# Reshaping a minibinder against a Legionella hydrogenase expression/formation protein

Our target is a hydrogenase expression/formation protein from Legionella.

Target sequence: MIELLILGIGSPFGDDRLGWEVVQGLQQKKTLQVYSAEQLQFMSCDRPGLNLLDLMQQAKTVFLIDAVRTGAKVGSLLYLENEEIKTINSIQTTHEFGLANTIEMGKTLHLLPKNLVLYGIEVNELKFQFEVTEPIRAAIHALIIRIERDISIYLRPS

Starting binder: QDDDDGFFDEEEVEEMRRRIEEKFERRIAYLEKSGNHAEAASYQRILERFEAIRELIDPSVFRKLAYLISQELLRADAEIEAFLRAQ

In silico complex, binder last:
Amino acid sequence: MIELLILGIGSPFGDDRLGWEVVQGLQQKKTLQVYSAEQLQFMSCDRPGLNLLDLMQQAKTVFLIDAVRTGAKVGSLLYLENEEIKTINSIQTTHEFGLANTIEMGKTLHLLPKNLVLYGIEVNELKFQFEVTEPIRAAIHALIIRIERDISIYLRPS
Amino acid sequence: QDDDDGFFDEEEVEEMRRRIEEKFERRIAYLEKSGNHAEAASYQRILERFEAIRELIDPSVFRKLAYLISQELLRADAEIEAFLRAQ
């Protein structure tokens, strides 16, 4: 069983790429390359759903990264963990089926990891374009720094 | 509370369950035929968990779960139909 899995949710279109971009950036960090595959893995997923639930079964703790729409300023960071994830039904993700429905399925099927953390970046309405916008690029960079630190803290030897 | 039990009719619930199982089996068969063995195994594990939760199922919880699973699997049906037509 993997100790910590970093899961980026996204698609190839515009700001919806952000989960994949954060994962890609984290994979390039030399400070994180010292961990074994049993300690730390990175995965990308094109949408929430049944495949996401199965991927999460591989790990004790999962950090999810996704675009969110809560009415906050574009580029704002969202952080929810464990019990706070219960509020996820009040948060719209950019995926039509939604992360909230996926979490509900996981609760019912007993497929949720022991610890689950959501890292979100606030986005506008998605447009059909390939490039992420500049406010989102800045947020991706900030989130990579935050998650790198959180990984190091979580995996610190006792 | 005697006449609204039709929404939780055991025959209806069993039909929903059977349809879900058929959709899982179609998806798994498609993935196996496409060489996507890891993903096929993923769906097989989920199907086994879905079948195993019978003792824990409240009908309203099961109906919601079946709806969510059906929506997830619906996205794959168009791909499967196109593939089968090309056969």

Every structure and binding effect here is a model prediction, and experiments might show something different.

## Around the target's Leu50 and Leu109

We begin with R49I, in the binder's second helix. Basically, it pushes predicted binding far downward. Binder Arg49 lies against the target's Leu109 and Leu111 and hydrogen-bonds to the backbone of Leu109 and His110. With isoleucine, the model cannot place the binder reliably. Isoleucine is shorter and has no side-chain donor, so the lost reach and hydrogen bonding are plausible causes. The starting design remains the current lead.

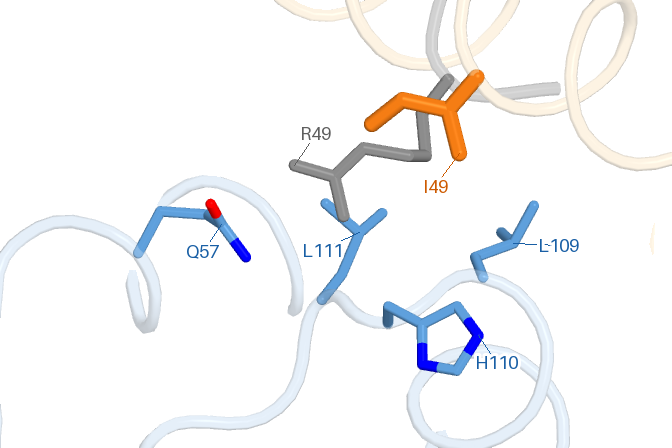
R49I near target Leu109, His110 and Leu111, with the old side chain in gray, the new one in orange and target residues in blue. Here and below, any dashes link polar atoms that lie close in one sampled model; the text follows the consensus of the predictions, so the two can differ.

Next, the F50R and L65D variant: drop it, as it is predicted to bind far worse. Binder Phe50 rests on target Leu109, while Leu65, in the third helix, meets Met105, Thr108 and Leu109. The variant has no dependable bound structure. Both mutations put charge against a largely greasy surface, which is probably costly, though we cannot divide the blame.

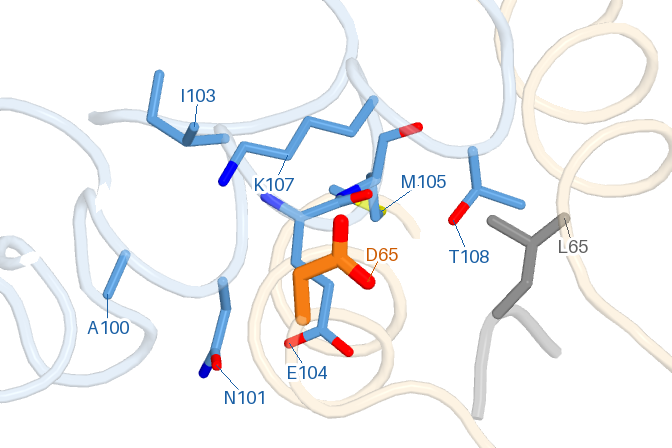
L65D, with the variant laid onto the earlier design's pose, near target Asn101, Glu104, Met105 and Thr108.

Once L68T is introduced, the modelled interaction weakens sharply. Binder Leu68 spans the target's Phe97, Asn101, Glu104 and Met105, whereas threonine reaches only Phe97 and Met105. Phe97 also trades its contact with binder Gln71 for one with Glu72. The smaller, more polar side chain seems to leave this site underfilled, so we keep leucine.

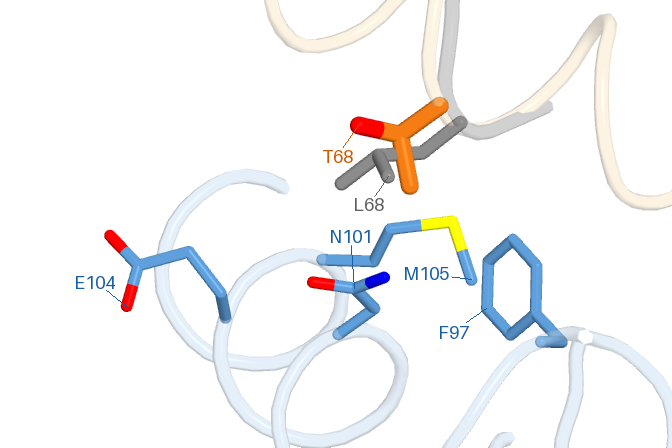
L68T with target Phe97, Asn101, Glu104 and Met105.

Where I46F and I69Y are made together, the binder's predicted affinity falls steeply. Binder Ile46 sits against target Leu50 and Leu111, and Ile69 just grazes Leu50 and Met105. With aromatic rings at both positions, no trustworthy complex emerges. Crowding is a reasonable guess, but either ring could be responsible.

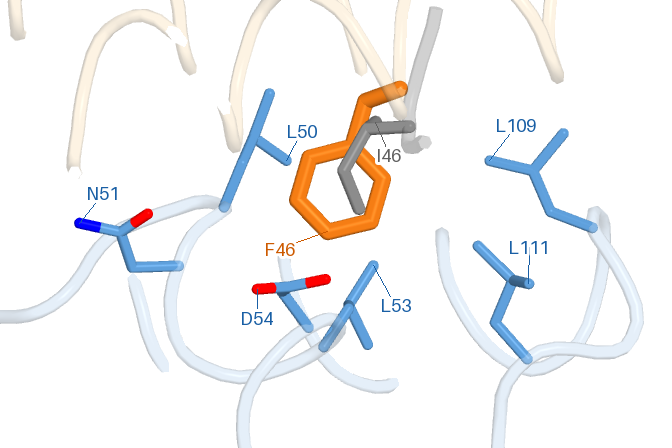
I46F near target Leu50, Asp54, Leu109 and Leu111.

## The target's Asp54 and Arg47

Now take S42D, R45Q, R49T and R75K. Basically, the set pushes computed binding a long way down. In the current lead, Ser42 hydrogen-bonds to target Asp54 and Arg45 forms a salt bridge with it. The mutations put a negative charge beside that aspartate and remove its positive partner. Threonine, like isoleucine earlier, lacks the reach of binder Arg49, while Lys75 retains a positive charge at a position near target Arg47. The variant's placement is uncertain, so these are suspects only.

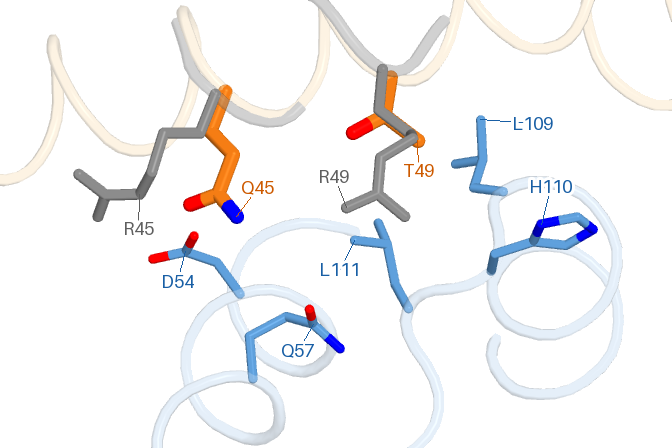
R49T and R45Q, with the variant laid onto the earlier design's pose, near target Asp54, Leu109, His110 and Leu111.

The I46L and R75Q variant is another drop, with far worse predicted binding. On paper it looks gentle: leucine is as hydrophobic as the isoleucine facing target Leu50 and Leu111, and glutamine removes the like-charge pairing of binder Arg75 with target Arg47. Yet the model finds no convincing arrangement, leaving us no new contacts to read. Perhaps position 46 needs isoleucine's particular branching, but neither mutation is tested alone.

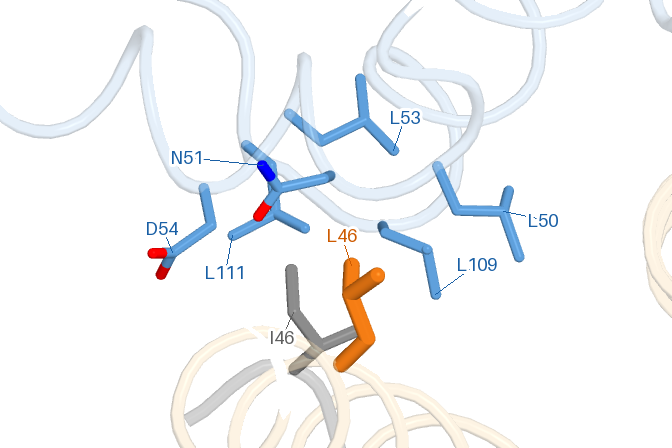
I46L near target Leu50, Asp54, Leu109 and Leu111.

## The binder's loop and the target's Glu104

Once D58R is introduced, the predicted interaction strengthens. This position lies in the loop between the binder's second and third helices, and neither aspartate nor arginine makes lasting contact with the target. The contacts therefore don't explain the gain, although reversing a charge could affect the loop or longer-range electrostatics. This variant becomes the current lead.

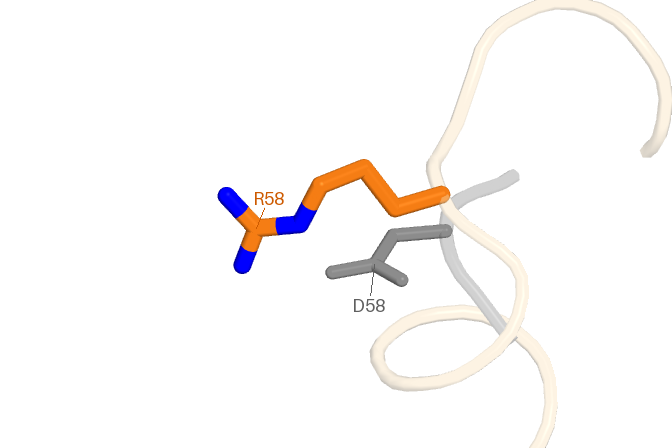
D58R, with no target residue close enough to be drawn.

Where E55G and K64R are added, modelled affinity climbs. Position 55, in the binder's second helix, stays clear of the target before and after. In the current lead, Lys64 forms a salt bridge with target Glu104; arginine keeps that bridge and also lies against the glutamate. Its broad, flat guanidinium group may make a snugger partner, though the glycine could contribute too. We carry both forward.

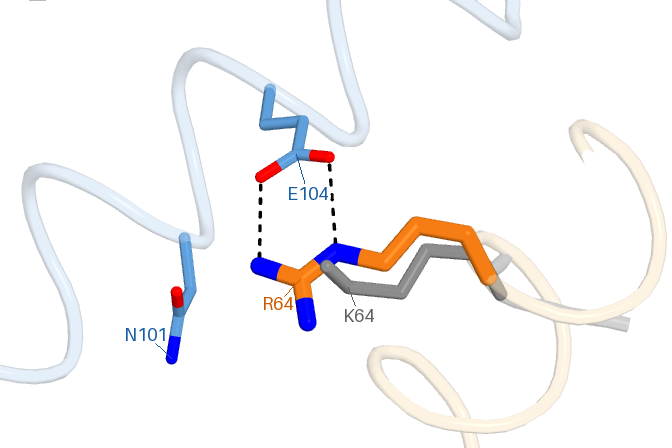
K64R with target Asn101 and Glu104.

## The target's loop from Arg47 to Gly49, and its neighbors

Our next round pairs R17S with A76R. Basically, this pushes predicted binding upward. Position 17, in the binder's first helix, has no regular target partner in either form. Ala76 has none either, but arginine reaches out from the third helix and hydrogen-bonds to the backbone of target Arg47 and Pro48. Binder Glu72 also picks up contact with Phe97. Backbone carbonyls suit arginine's donors, which offers a likely explanation without isolating it. Both mutations join the current lead.

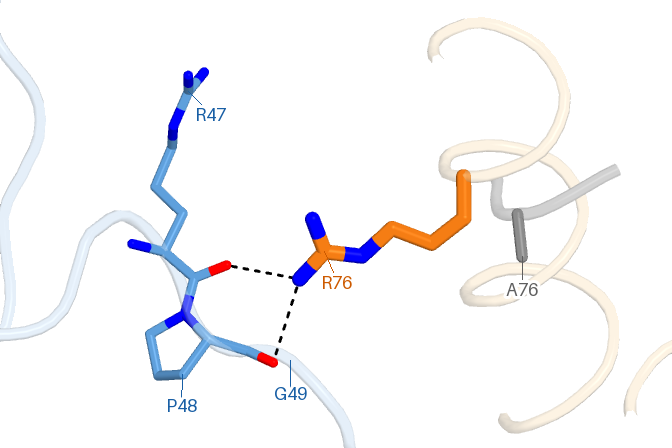
A76R with target Arg47, Pro48 and Gly49.

The F24L variant: drop, since it is expected to bind worse. From the first helix, binder Phe24 presses against target Leu50, which the smaller leucine only brushes. Elsewhere, binder Glu79 gains a salt bridge with target Arg47, while Arg76 loses its hydrogen bond to that residue's backbone. The new bridge apparently does not compensate, and the ring seems useful for covering Leu50.

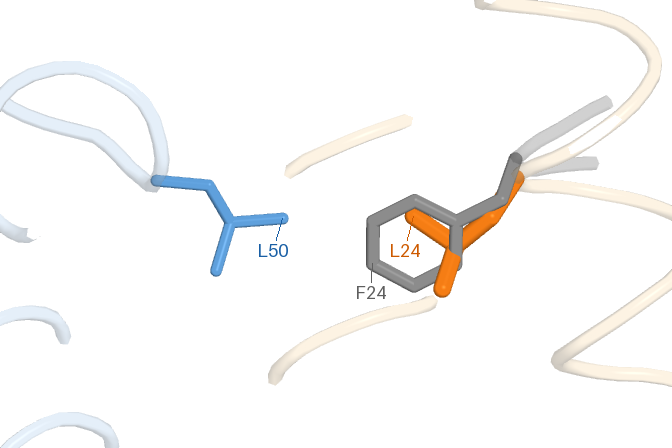
F24L with target Leu50.

Once R49W and R76D are introduced, the computed interaction weakens greatly. Both binder arginines donate hydrogen bonds to target backbone, Arg49 at Leu109 and His110, and Arg76 at Arg47 and Pro48. Tryptophan is bulky and much less flexible, and aspartate normally cannot donate at all. The model no longer settles on a binding mode. Losing these anchors is a plausible cause, with their separate shares unknown.

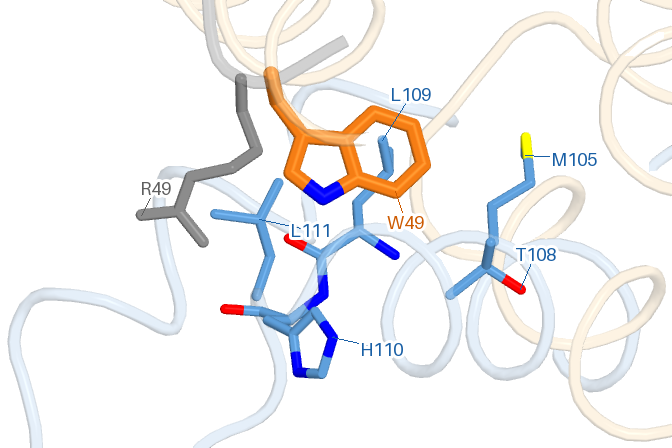
R49W, with the variant laid onto the earlier design's pose, near target Leu109, His110 and Leu111.

Where R27Y, S34I, I57L and R75L are made, predicted affinity climbs. In the binder's first helix, Arg27 has no stable target contact, but tyrosine hydrogen-bonds to target Arg47; position 34 stays out of contact. In the binder's loop, Leu57 settles against target Thr108, which isoleucine hardly reaches. Arg75, by now only skimming target Arg47, Gly49 and Phe97, gives way to a leucine resting on Glu96.

The surroundings shift too. Binder Glu39 gains a salt bridge with target Arg47, and Tyr43 meets Asn51. Binder Arg76 loses its hydrogen bond to the Arg47 backbone and sits near that residue's like charge. On balance, Arg47 seems to have more suitable partners, but the credit belongs to the group. All four mutations enter the current lead.

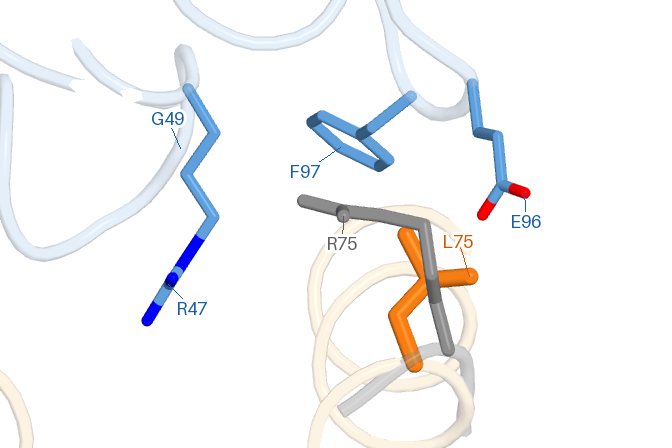
R75L with target Arg47, Gly49, Glu96 and Phe97.

## The target's Phe97 and the binder's outer surface

Now consider Q71E. Basically, it moves predicted binding nowhere. Binder Gln71 leans on target Phe97, and glutamate does the same. The two have nearly the same shape, which may matter more here than charge. The current lead keeps glutamine.

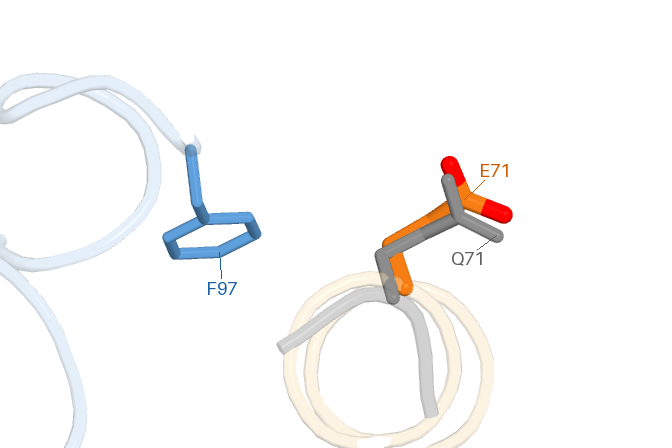
Q71E with target Phe97.

The Y43W, L68S, E72N and R76Q variant is a drop, predicted to bind worse. Trp43 preserves tyrosine's contacts with target Leu50 and Asn51. Asn72 preserves glutamate's contacts with Gly49, Leu50 and Phe97, including a hydrogen bond to the Leu50 backbone. Gln76 removes the like-charge pairing with target Arg47, but loses the contact too. Ser68 hydrogen-bonds to target Asn101 and still touches Met105, while giving up leucine's snug fit against Asn101 and Glu104.

Binder Ile69 and Leu73 gain contact with target Leu50, but Glu39 and Ser42 let go of Asn51, and Arg64 no longer nestles against Glu104. Shrinking position 68 echoes the threonine result, though this round cannot single it out.

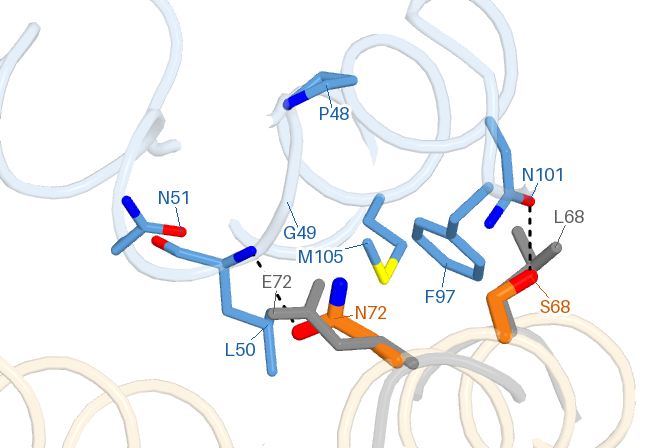
E72N and L68S with target Gly49, Leu50, Phe97, Asn101 and Met105.

Once E22K and K33A are introduced, the modelled interaction persists essentially unaltered. Both positions are in the binder's first helix, and neither engages the target before or after, which fits the neutral result. We keep neither mutation.

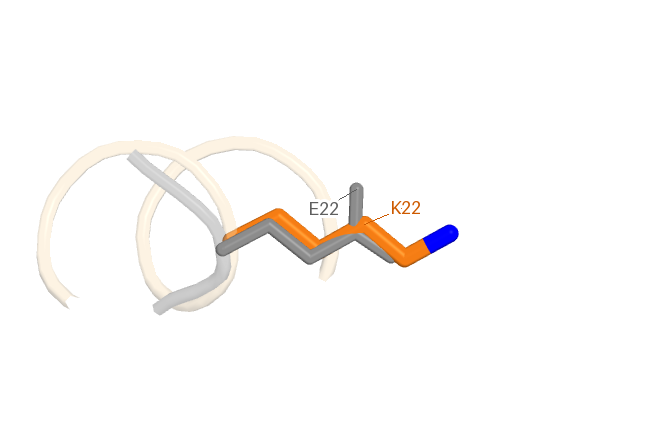
E22K, with no target residue close enough to be drawn.

## What this target wants from a binder

The best design overall carries R17S, R27Y, S34I, E55G, I57L, D58R, K64R, R75L and A76R. It is predicted to bind far better than the start, and the model is confident of its interface.

Final binder: QDDDDGFFDEEEVEEMSRRIEEKFERYIAYLEKIGNHAEAASYQRILERFEAIRGLLRPSVFRRLAYLISQELLLRDAEIEAFLRAQ

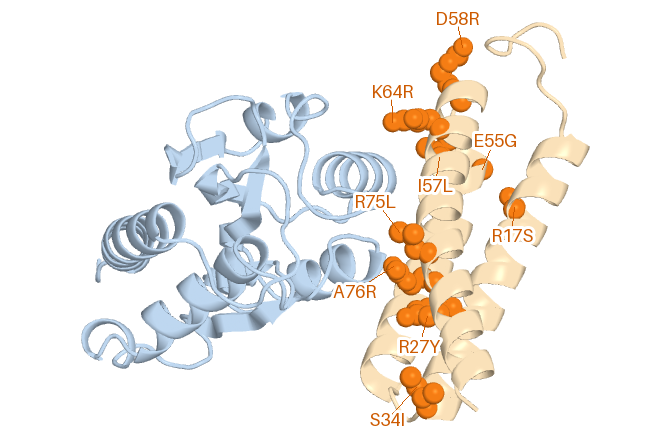
The whole final complex, with the target in pale blue, the binder in pale orange and side chains that differ from the start as orange spheres.

The predictions favor hydrophobic cover for two target patches. Binder Phe24, Tyr43 and Ile46 surround target Leu50, alongside Glu72, which hydrogen-bonds to its backbone. Binder Ile53, Leu57, Leu65 and Leu68 cover the stretch around target Met105, Thr108 and Leu109. Size appears to matter, with phenylalanine preferred over leucine at 24 and leucine over threonine at 68.

Around these patches, the predictions favor matched polar partners: binder Ser42 and Arg45 for target Asp54, Arg64 for Glu104, and Tyr27 and Glu39 for Arg47. They also favor keeping binder Arg49, whose long side chain still lies along target Leu109 and Leu111 in the final design, although its earlier backbone hydrogen bonds no longer appear. Arg76 and Leu75 each arrive with an improvement, but neither is tested alone. Binder position 71 accepts glutamine or glutamate against target Phe97.

The modelled losses argue against shrinking binder positions 24 or 68 and against replacing Arg49. More tentatively, since those mutations come in groups, they argue against reshaping Ile46, putting charge at binder positions 50 and 65, or placing an acid opposite the target's Asp54.